Binder edits against orotidine 5'-phosphate decarboxylase

Target, orotidine 5'-phosphate decarboxylase: MRKENRLILALDETECEKAVNIAQKVNKYVDAIKINYPLVLSSGLEIVRRISTLNDVICDFKVADIPNTNRLIAEHAFSMGAKGLIVHAFTGSDSLQACIEVAKKYDASVYVVVEMSHPGALEFIQERTDDFAKLAVKCGAQGVIAPATRPERIAHIRKLVGELQILSPGVGVQGGCAKEAVANGADYVIVGRSIYTAKEPDEIACKLIHEIKEGLKERT

Starting minibinder: MIKKVVKIPMGLSSIVEIAVEAKNEEEAKEKLKKEFNRLFSGDVELEVLDVTIDDDKKFAEIVVKYEDGIKYKLFLELDDDDVAKRGSAKLTEI

Predicted complex (target, then binder):
Amino acid sequence: MRKENRLILALDETECEKAVNIAQKVNKYVDAIKINYPLVLSSGLEIVRRISTLNDVICDFKVADIPNTNRLIAEHAFSMGAKGLIVHAFTGSDSLQACIEVAKKYDASVYVVVEMSHPGALEFIQERTDDFAKLAVKCGAQGVIAPATRPERIAHIRKLVGELQILSPGVGVQGGCAKEAVANGADYVIVGRSIYTAKEPDEIACKLIHEIKEGLKERT
Amino acid sequence: MIKKVVKIPMGLSSIVEIAVEAKNEEEAKEKLKKEFNRLFSGDVELEVLDVTIDDDKKFAEIVVKYEDGIKYKLFLELDDDDVAKRGSAKLTEI
Repeated sequence: MRKENRLILALDETECEKAVNIAQKVNKYVDAIKINYPLVLSSGLEIVRRISTLNDVICDFKVADIPNTNRLIAEHAFSMGAKGLIVHAFTGSDSLQACIEVAKKYDASVYVVVEMSHPGALEFIQERTDDFAKLAVKCGAQGVIAPATRPERIAHIRKLVGELQILSPGVGVQGGCAKEAVANGADYVIVGRSIYTAKEPDEIACKLIHEIKEGLKERT
Repeated sequence: MIKKVVKIPMGLSSIVEIAVEAKNEEEAKEKLKKEFNRLFSGDVELEVLDVTIDDDKKFAEIVVKYEDGIKYKLFLELDDDDVAKRGSAKLTEI
């Protein structure tokens, strides 16, 4: 995945042609476009191939099945042109490794969910953050998903994952800060509604690129 | 000055500390709401409506409202060091 602007669009628009139009408008500002089930379920899996002609696509499917099923899901995503797949860790090493093995076949990447920011995450997932991060490293994932809710959590996860990529959602509408996320070790920020619901999505993307550059300066 | 502290385990060895100092209970609640809103901000639009820390009974309650108007109460049982006990988190619709 390119690392020019360190900005990823989370494109959860459910109208296919509107989604493609938004992707076209922001294409030169983002290093990848993240596609989730809202767009895929409304438009069919072919939307992945369609957006892949514009930019690198990350399929945010939060894959969470047994090994054989995970292989089938990963094969479908990557054969459609995706360059990244988001996968859960809580199903264990064999399920995670199945996705990573398929990704190697396609010269693509797996990004492991190690932390989620919603209140319900505290019931089960949050207690396992360190274990998920360590599993991602052990299994040879290319990166992890860690929310920008608190920059110190990004810094903590950076210590656990070393050189793996950190992709941080939660920037923008909800008061997250792209600058702070990057300053604390995120390699990319993922921004959704602030961009794709805006009247001028390219203007928002451009402003976020500026914040990211400011965050990179604070690393030194 | 009033101090309110909640420590939330984020794995085996990591803890996020939410600590505020305030002149009174109302200022403490406003600062706590801001801190928990930052903690729970992500791709999900929600609003933290209230935060209660009961030092006598050793719990914290956080009330949130999602975009669809549905409200939840997050309950955390605290130990003597203000650390949320593992496995005690409960989310209940209200």

All structures and binding outcomes here are computed predictions, not laboratory measurements.

The starting binder, the initial reference, receives two edits: Arg38 to Lys and Glu45 to Asp. Helical Arg38 grazes target Thr149, and loop residue Glu45 rests against target Arg193. Is this design predicted to bind more tightly or more loosely?

Result: Neither; it does about as well, and the reference stays. Asp45 forms a salt bridge with target Arg193, while Lys38 still grazes Thr149. Both edits preserve charge, which may be why little changes.

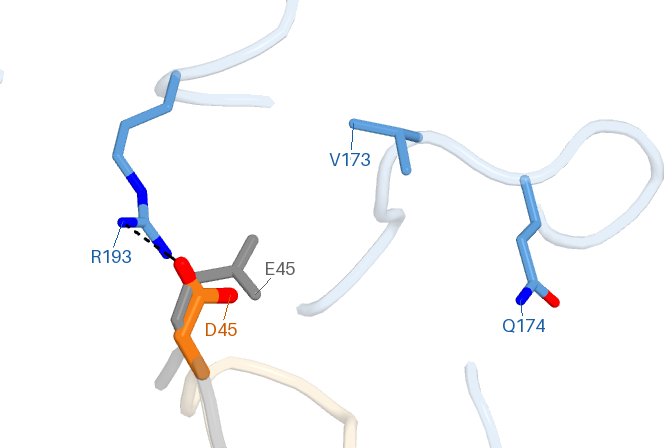
Glu45 to Asp near target Arg193, with the old side chain gray, the new one orange and target residues blue. Throughout, dashed lines are the polar contacts of just the one model drawn; only those that persist from model to model count as bonds in the text.

Binder Leu12, in a loop, lightly brushes target Glu127, Asp130 and Asp131. Does Leu12 to Asp raise predicted affinity?

Result: Yes, and this design becomes the reference. Asp12 makes a backbone hydrogen bond with target Asp130, and binder Gly11 and Asp43 gain bonds to the backbones of target Gln126 and Gly170, respectively. These bonds probably outweigh repulsion from the target's nearby Asp130 and Asp131.

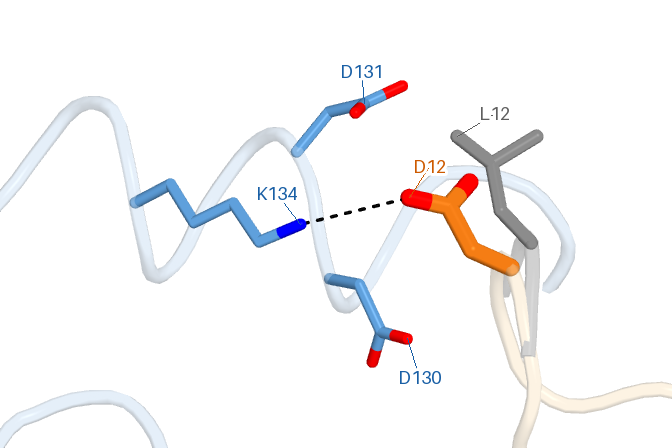
Leu12 to Asp, with target Asp130, Asp131 and Lys134.

Phe40, in the binder's helix, lies against target Pro119 and Leu122. Does Phe40 to Leu make a weaker or stronger predicted partner?

Result: Weaker, it appears, so Phe40 stays. Leu40 keeps target Pro119, which binder Tyr66 now also meets, but loses Leu122. The larger aromatic ring likely spans this hydrophobic patch better.

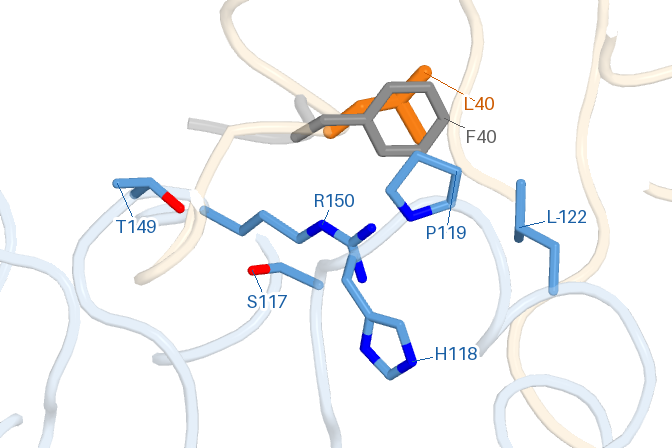
Phe40 to Leu, with target His118, Pro119 and Leu122.

Binder loop residue Asp43 hydrogen-bonds to the backbone of target Gly170, and strand residue Tyr66 skims target His118 and Pro119. With Asp43 to Val and Tyr66 to Phe, is the design expected to keep, gain or lose binding?

Result: Likely to lose binding, so both edits are dropped. Phe66 settles against target Pro119 and binder Phe40 reaches His118, but Val43 only brushes target Ser117. Valine's side chain cannot hydrogen-bond, a possible cost in this design, though neither edit is tested alone.

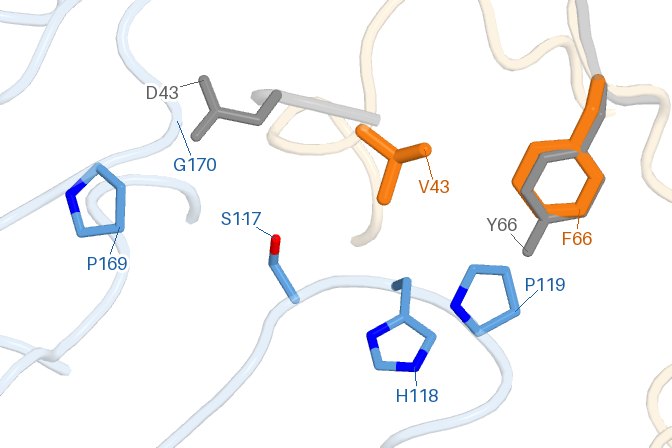
Asp43 to Val and Tyr66 to Phe, with target Ser117, Pro119 and Gly170.

Arg86, in a binder loop, leans on target Glu127. Does Arg86 to His tighten or loosen modelled binding?

Result: Neither, and Arg86 stays. His86 hydrogen-bonds to target Glu127 and binder Ile8 meets target Leu122, but the backbone bond between binder Gly11 and target Gln126 disappears. The gains and loss may cancel.

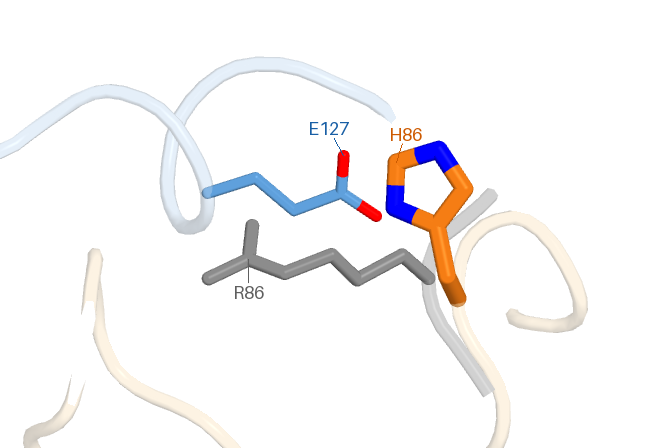
Arg86 to His, with target Glu127.

Binder Gly11 pairs its loop backbone with that of target Gln126, while Phe40 covers target Pro119 and Leu122. Do Gly11 to Lys and Phe40 to Val together improve computed affinity?

Result: No, the prediction is far worse, and both are discarded. The binder cannot be placed reliably, so its contacts are unknown. Lysine may strain a loop suited to glycine, and valine may cover too little of the hydrophobic patch, but their effects cannot be separated.

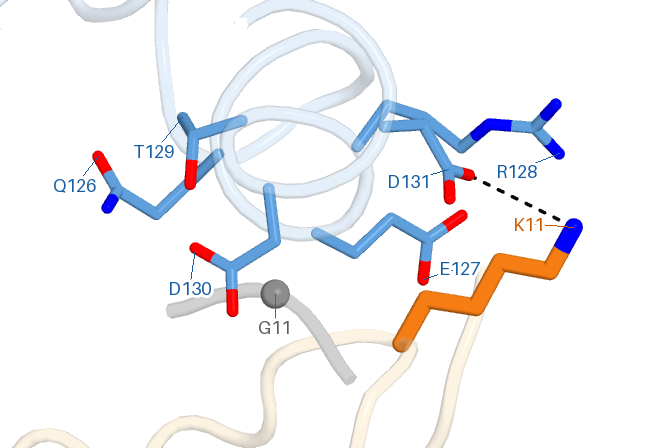
Gly11 to Lys, with target Gln126 through Asp131.

Ser14, on the binder's second strand, hydrogen-bonds to target Arg153 and touches His156. Is the Ser14 to Asp design modelled as a weaker or stronger partner?

Result: Stronger, it appears, and it becomes the reference. Asp14 forms a salt bridge with target Arg153 and keeps the His156 contact. The charge pairing plausibly outweighs the hydrogen bonds lost from binder Met10 to target Arg153 and from binder Asp43 to target Gly170.

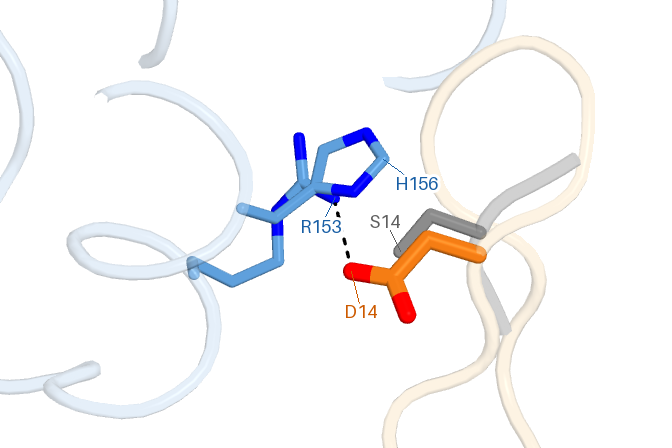
Ser14 to Asp, with target Arg153 and His156.

On the same binder strand, Val16 rests on target Arg153, while loop residue Gly87 makes a backbone hydrogen bond with target Glu127. Are Val16 to Ile and Gly87 to His expected to preserve, strengthen or weaken binding?

Result: Likely to preserve it, and neither is adopted. Ile16 meets the same arginine, while His87 keeps the backbone bond and adds another hydrogen bond to target Glu127. That bond may merely replace one with water.

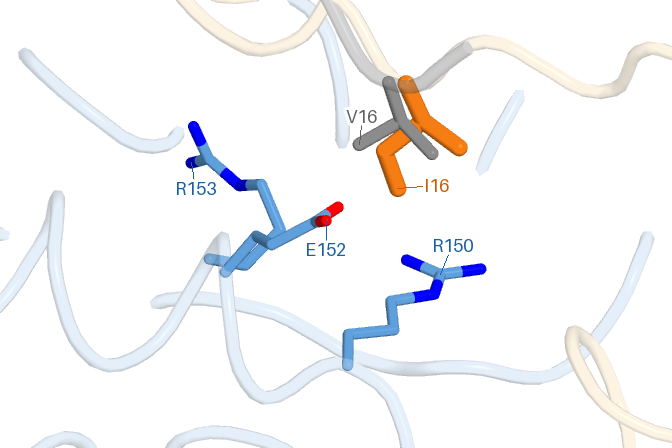
Val16 to Ile, with target Arg150, Glu152 and Arg153.

In the current reference, binder Asp43 hydrogen-bonds to the backbone of target Gly192. Is the Asp43 to Ala design predicted to bind more tightly or more loosely?

Result: Neither, so the reference stands. Ala43 only skims target Ser117 and Gly170, while binder Met10 regains its backbone bond with target Arg153. The aspartate's bond seems dispensable, or its loss is offset.

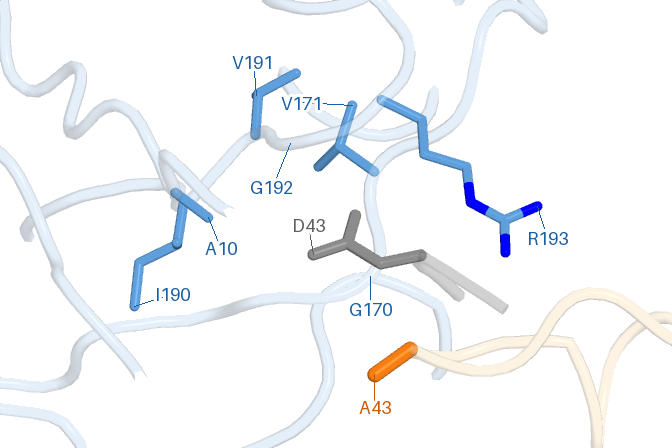
Asp43 to Ala, with target Gly170 and Gly192.

Asn37, in the binder's helix, has no lasting contact with the target, whereas Asp43 bonds to target Gly192. Do Asn37 to Gln and Asp43 to Glu increase predicted affinity?

Result: No, it is about unchanged, and neither is kept. Gln37 also finds no steady partner, and Glu43 trades the bond for contact with target Pro169. Both edits lengthen a side chain without changing its chemistry, which these positions appear to tolerate.

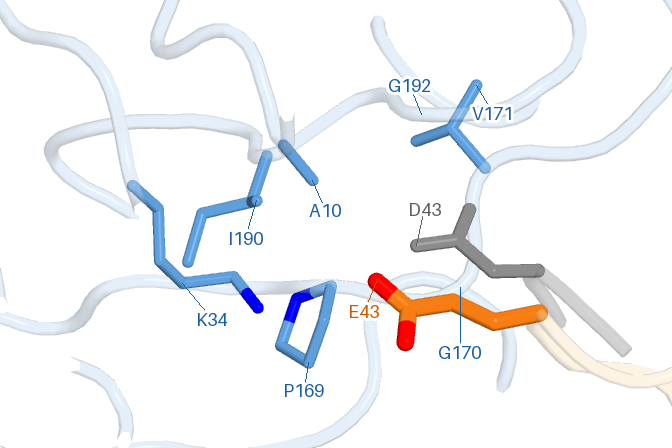
Asp43 to Glu, with target Pro169, Gly170 and Gly192.

Binder Arg38 makes only glancing contact with target Thr149. Does Arg38 to Lys alone give a weaker or stronger computed partner?

Result: Apparently neither, and Arg38 remains. Lys38 touches the threonine just as lightly, so exchanging positive side chains here probably matters little.

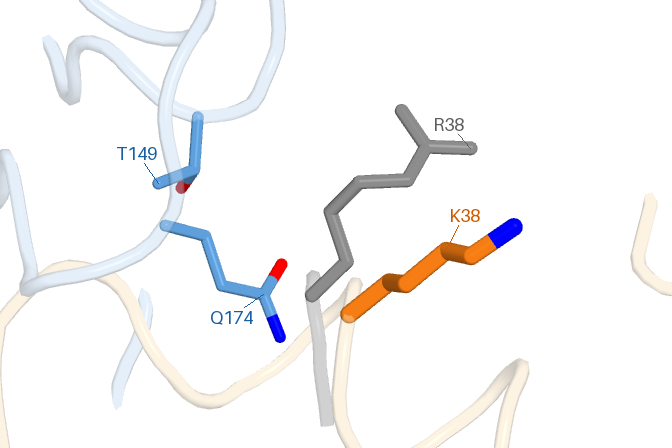
Arg38 to Lys, with target Thr149 and Gln174.

Leu91, on the binder's sixth strand, makes a backbone hydrogen bond with target Glu123. With Leu91 to Met, is binding expected to hold, rise or fall?

Result: Likely to hold, and Leu91 stays. Met91 keeps the bond and lies against target Pro119, Gly120 and Glu123. The backbone bond, which either residue supplies, may matter more than the added contact.

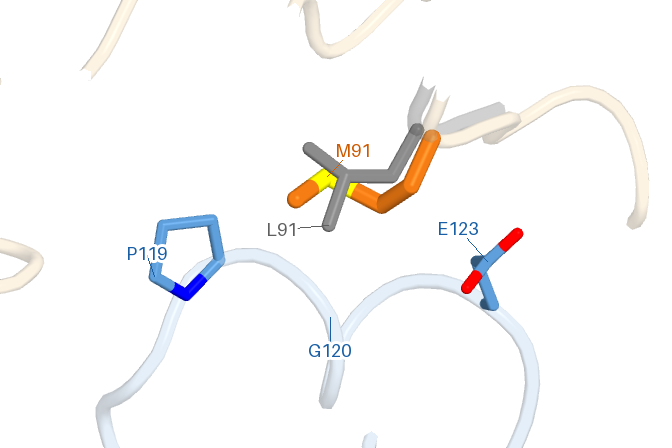
Leu91 to Met, with target Pro119, Gly120 and Glu123.

Met10, on the binder's first strand, sits against target Gln126 and Arg153, and Arg38 grazes target Thr149. Do Met10 to Phe and Arg38 to Lys tighten or loosen predicted binding?

Result: Neither, so the reference is unchanged. Phe10 keeps both contacts and adds target Glu115, Leu122 and Arg150, while binder Pro9 gains a backbone bond with target Gln126. Lys38 still only grazes the threonine. The contacts do not explain why this broader footprint brings no gain.

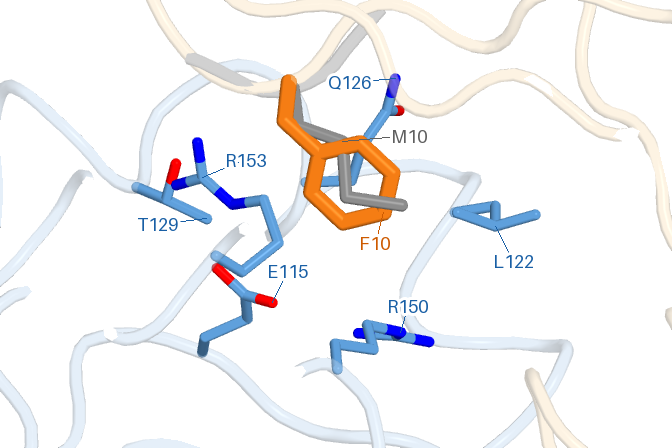
Met10 to Phe, with target Glu115, Leu122, Gln126, Arg150 and Arg153.

Binder loop residue Asp43 bonds to the backbone of target Gly192, and Lys90, on the sixth strand, just reaches target Glu123. Do Asp43 to Tyr and Lys90 to Leu improve predicted affinity?

Result: No, they reduce it, and both are dropped. Tyr43 gives up the bond and lies against target Met116 and Pro169, while Leu90 still only brushes Glu123. Since alanine is tolerated at position 43, the lost bond is unlikely to be the whole cause. The ring may be too bulky, or removing a positive charge near the glutamate may hurt.

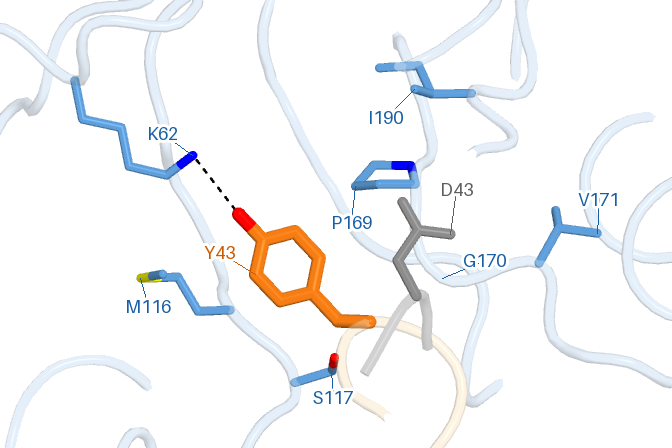
Asp43 to Tyr, with target Met116, Pro169 and Gly170.

Leu39, in the binder's helix, touches target Arg150 and makes a backbone hydrogen bond with it, while Met10 meets target Gln126 and Arg153. Do Met10 to Phe and Leu39 to Phe make a weaker or stronger modelled partner?

Result: Stronger, it appears, and both enter the reference. Phe10 again spreads over its wider patch, and Phe39 keeps its hold on target Arg150 while adding a backbone bond with Thr149. Binder Val16 and Phe40 also reach target Glu152 and His118, respectively. Since Phe10 brings no gain alongside Lys38, Phe39 may be seating the helix better, either by itself or together with Phe10.

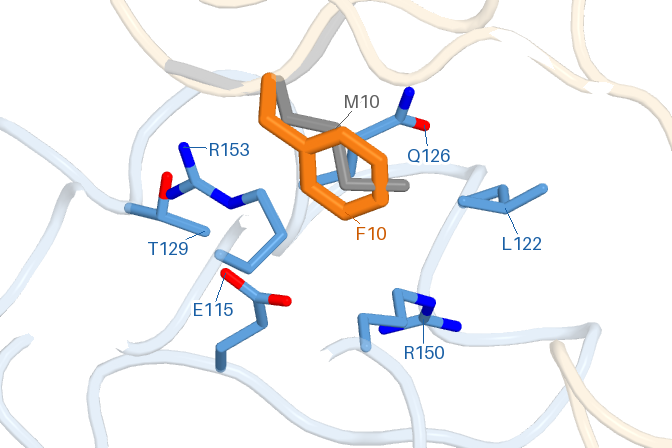
Met10 to Phe, with target Glu115, Leu122, Gln126, Arg150 and Arg153.

This last design is the best overall, with a confidently modelled interface and far better predicted binding than the start. It carries Met10 to Phe, Leu12 to Asp, Ser14 to Asp and Leu39 to Phe.

Final minibinder: MIKKVVKIPFGDSDIVEIAVEAKNEEEAKEKLKKEFNRFFSGDVELEVLDVTIDDDKKFAEIVVKYEDGIKYKLFLELDDDDVAKRGSAKLTEI

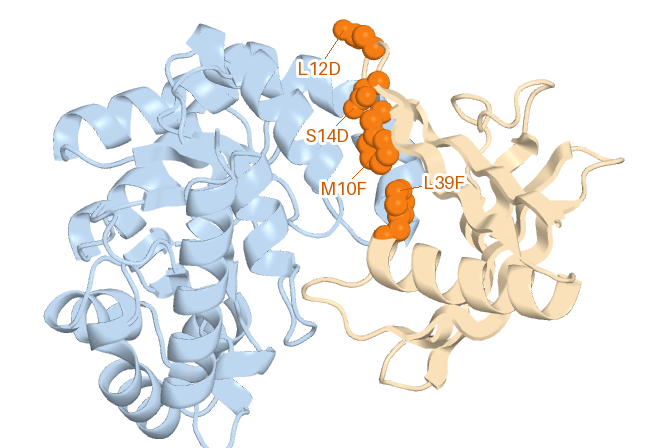
The final complex, with the target pale blue, the binder pale orange and the side chains that differ from the start as orange spheres.

For this target, the predictions favor aromatic side chains supported by polar contacts. Binder Phe40 covers target His118, Pro119 and Leu122, while Phe10 and Phe39, favored as a pair, both meet target Arg150. Aspartate suits binder position 14, opposite target Arg153, and position 12, where it bonds through the backbone with target Asp130 and, in the final model, forms a salt bridge with Lys134. That model also pairs binder Arg38 and Glu67 with target Glu180 and Arg193, and the backbones of binder Pro9, Gly11, Gly87 and Leu91 bond along target Glu123, Gln126 and Glu127.

The predictions argue against shrinking binder Phe40, especially to valine alongside lysine at position 11. They also disfavor binder Val43 with Phe66, and Tyr43 with Leu90, although position 43 accepts alanine or glutamate. Swaps that preserve charge, and extra side-chain contacts at binder positions 86, 87 and 91, bring no clear predicted gain.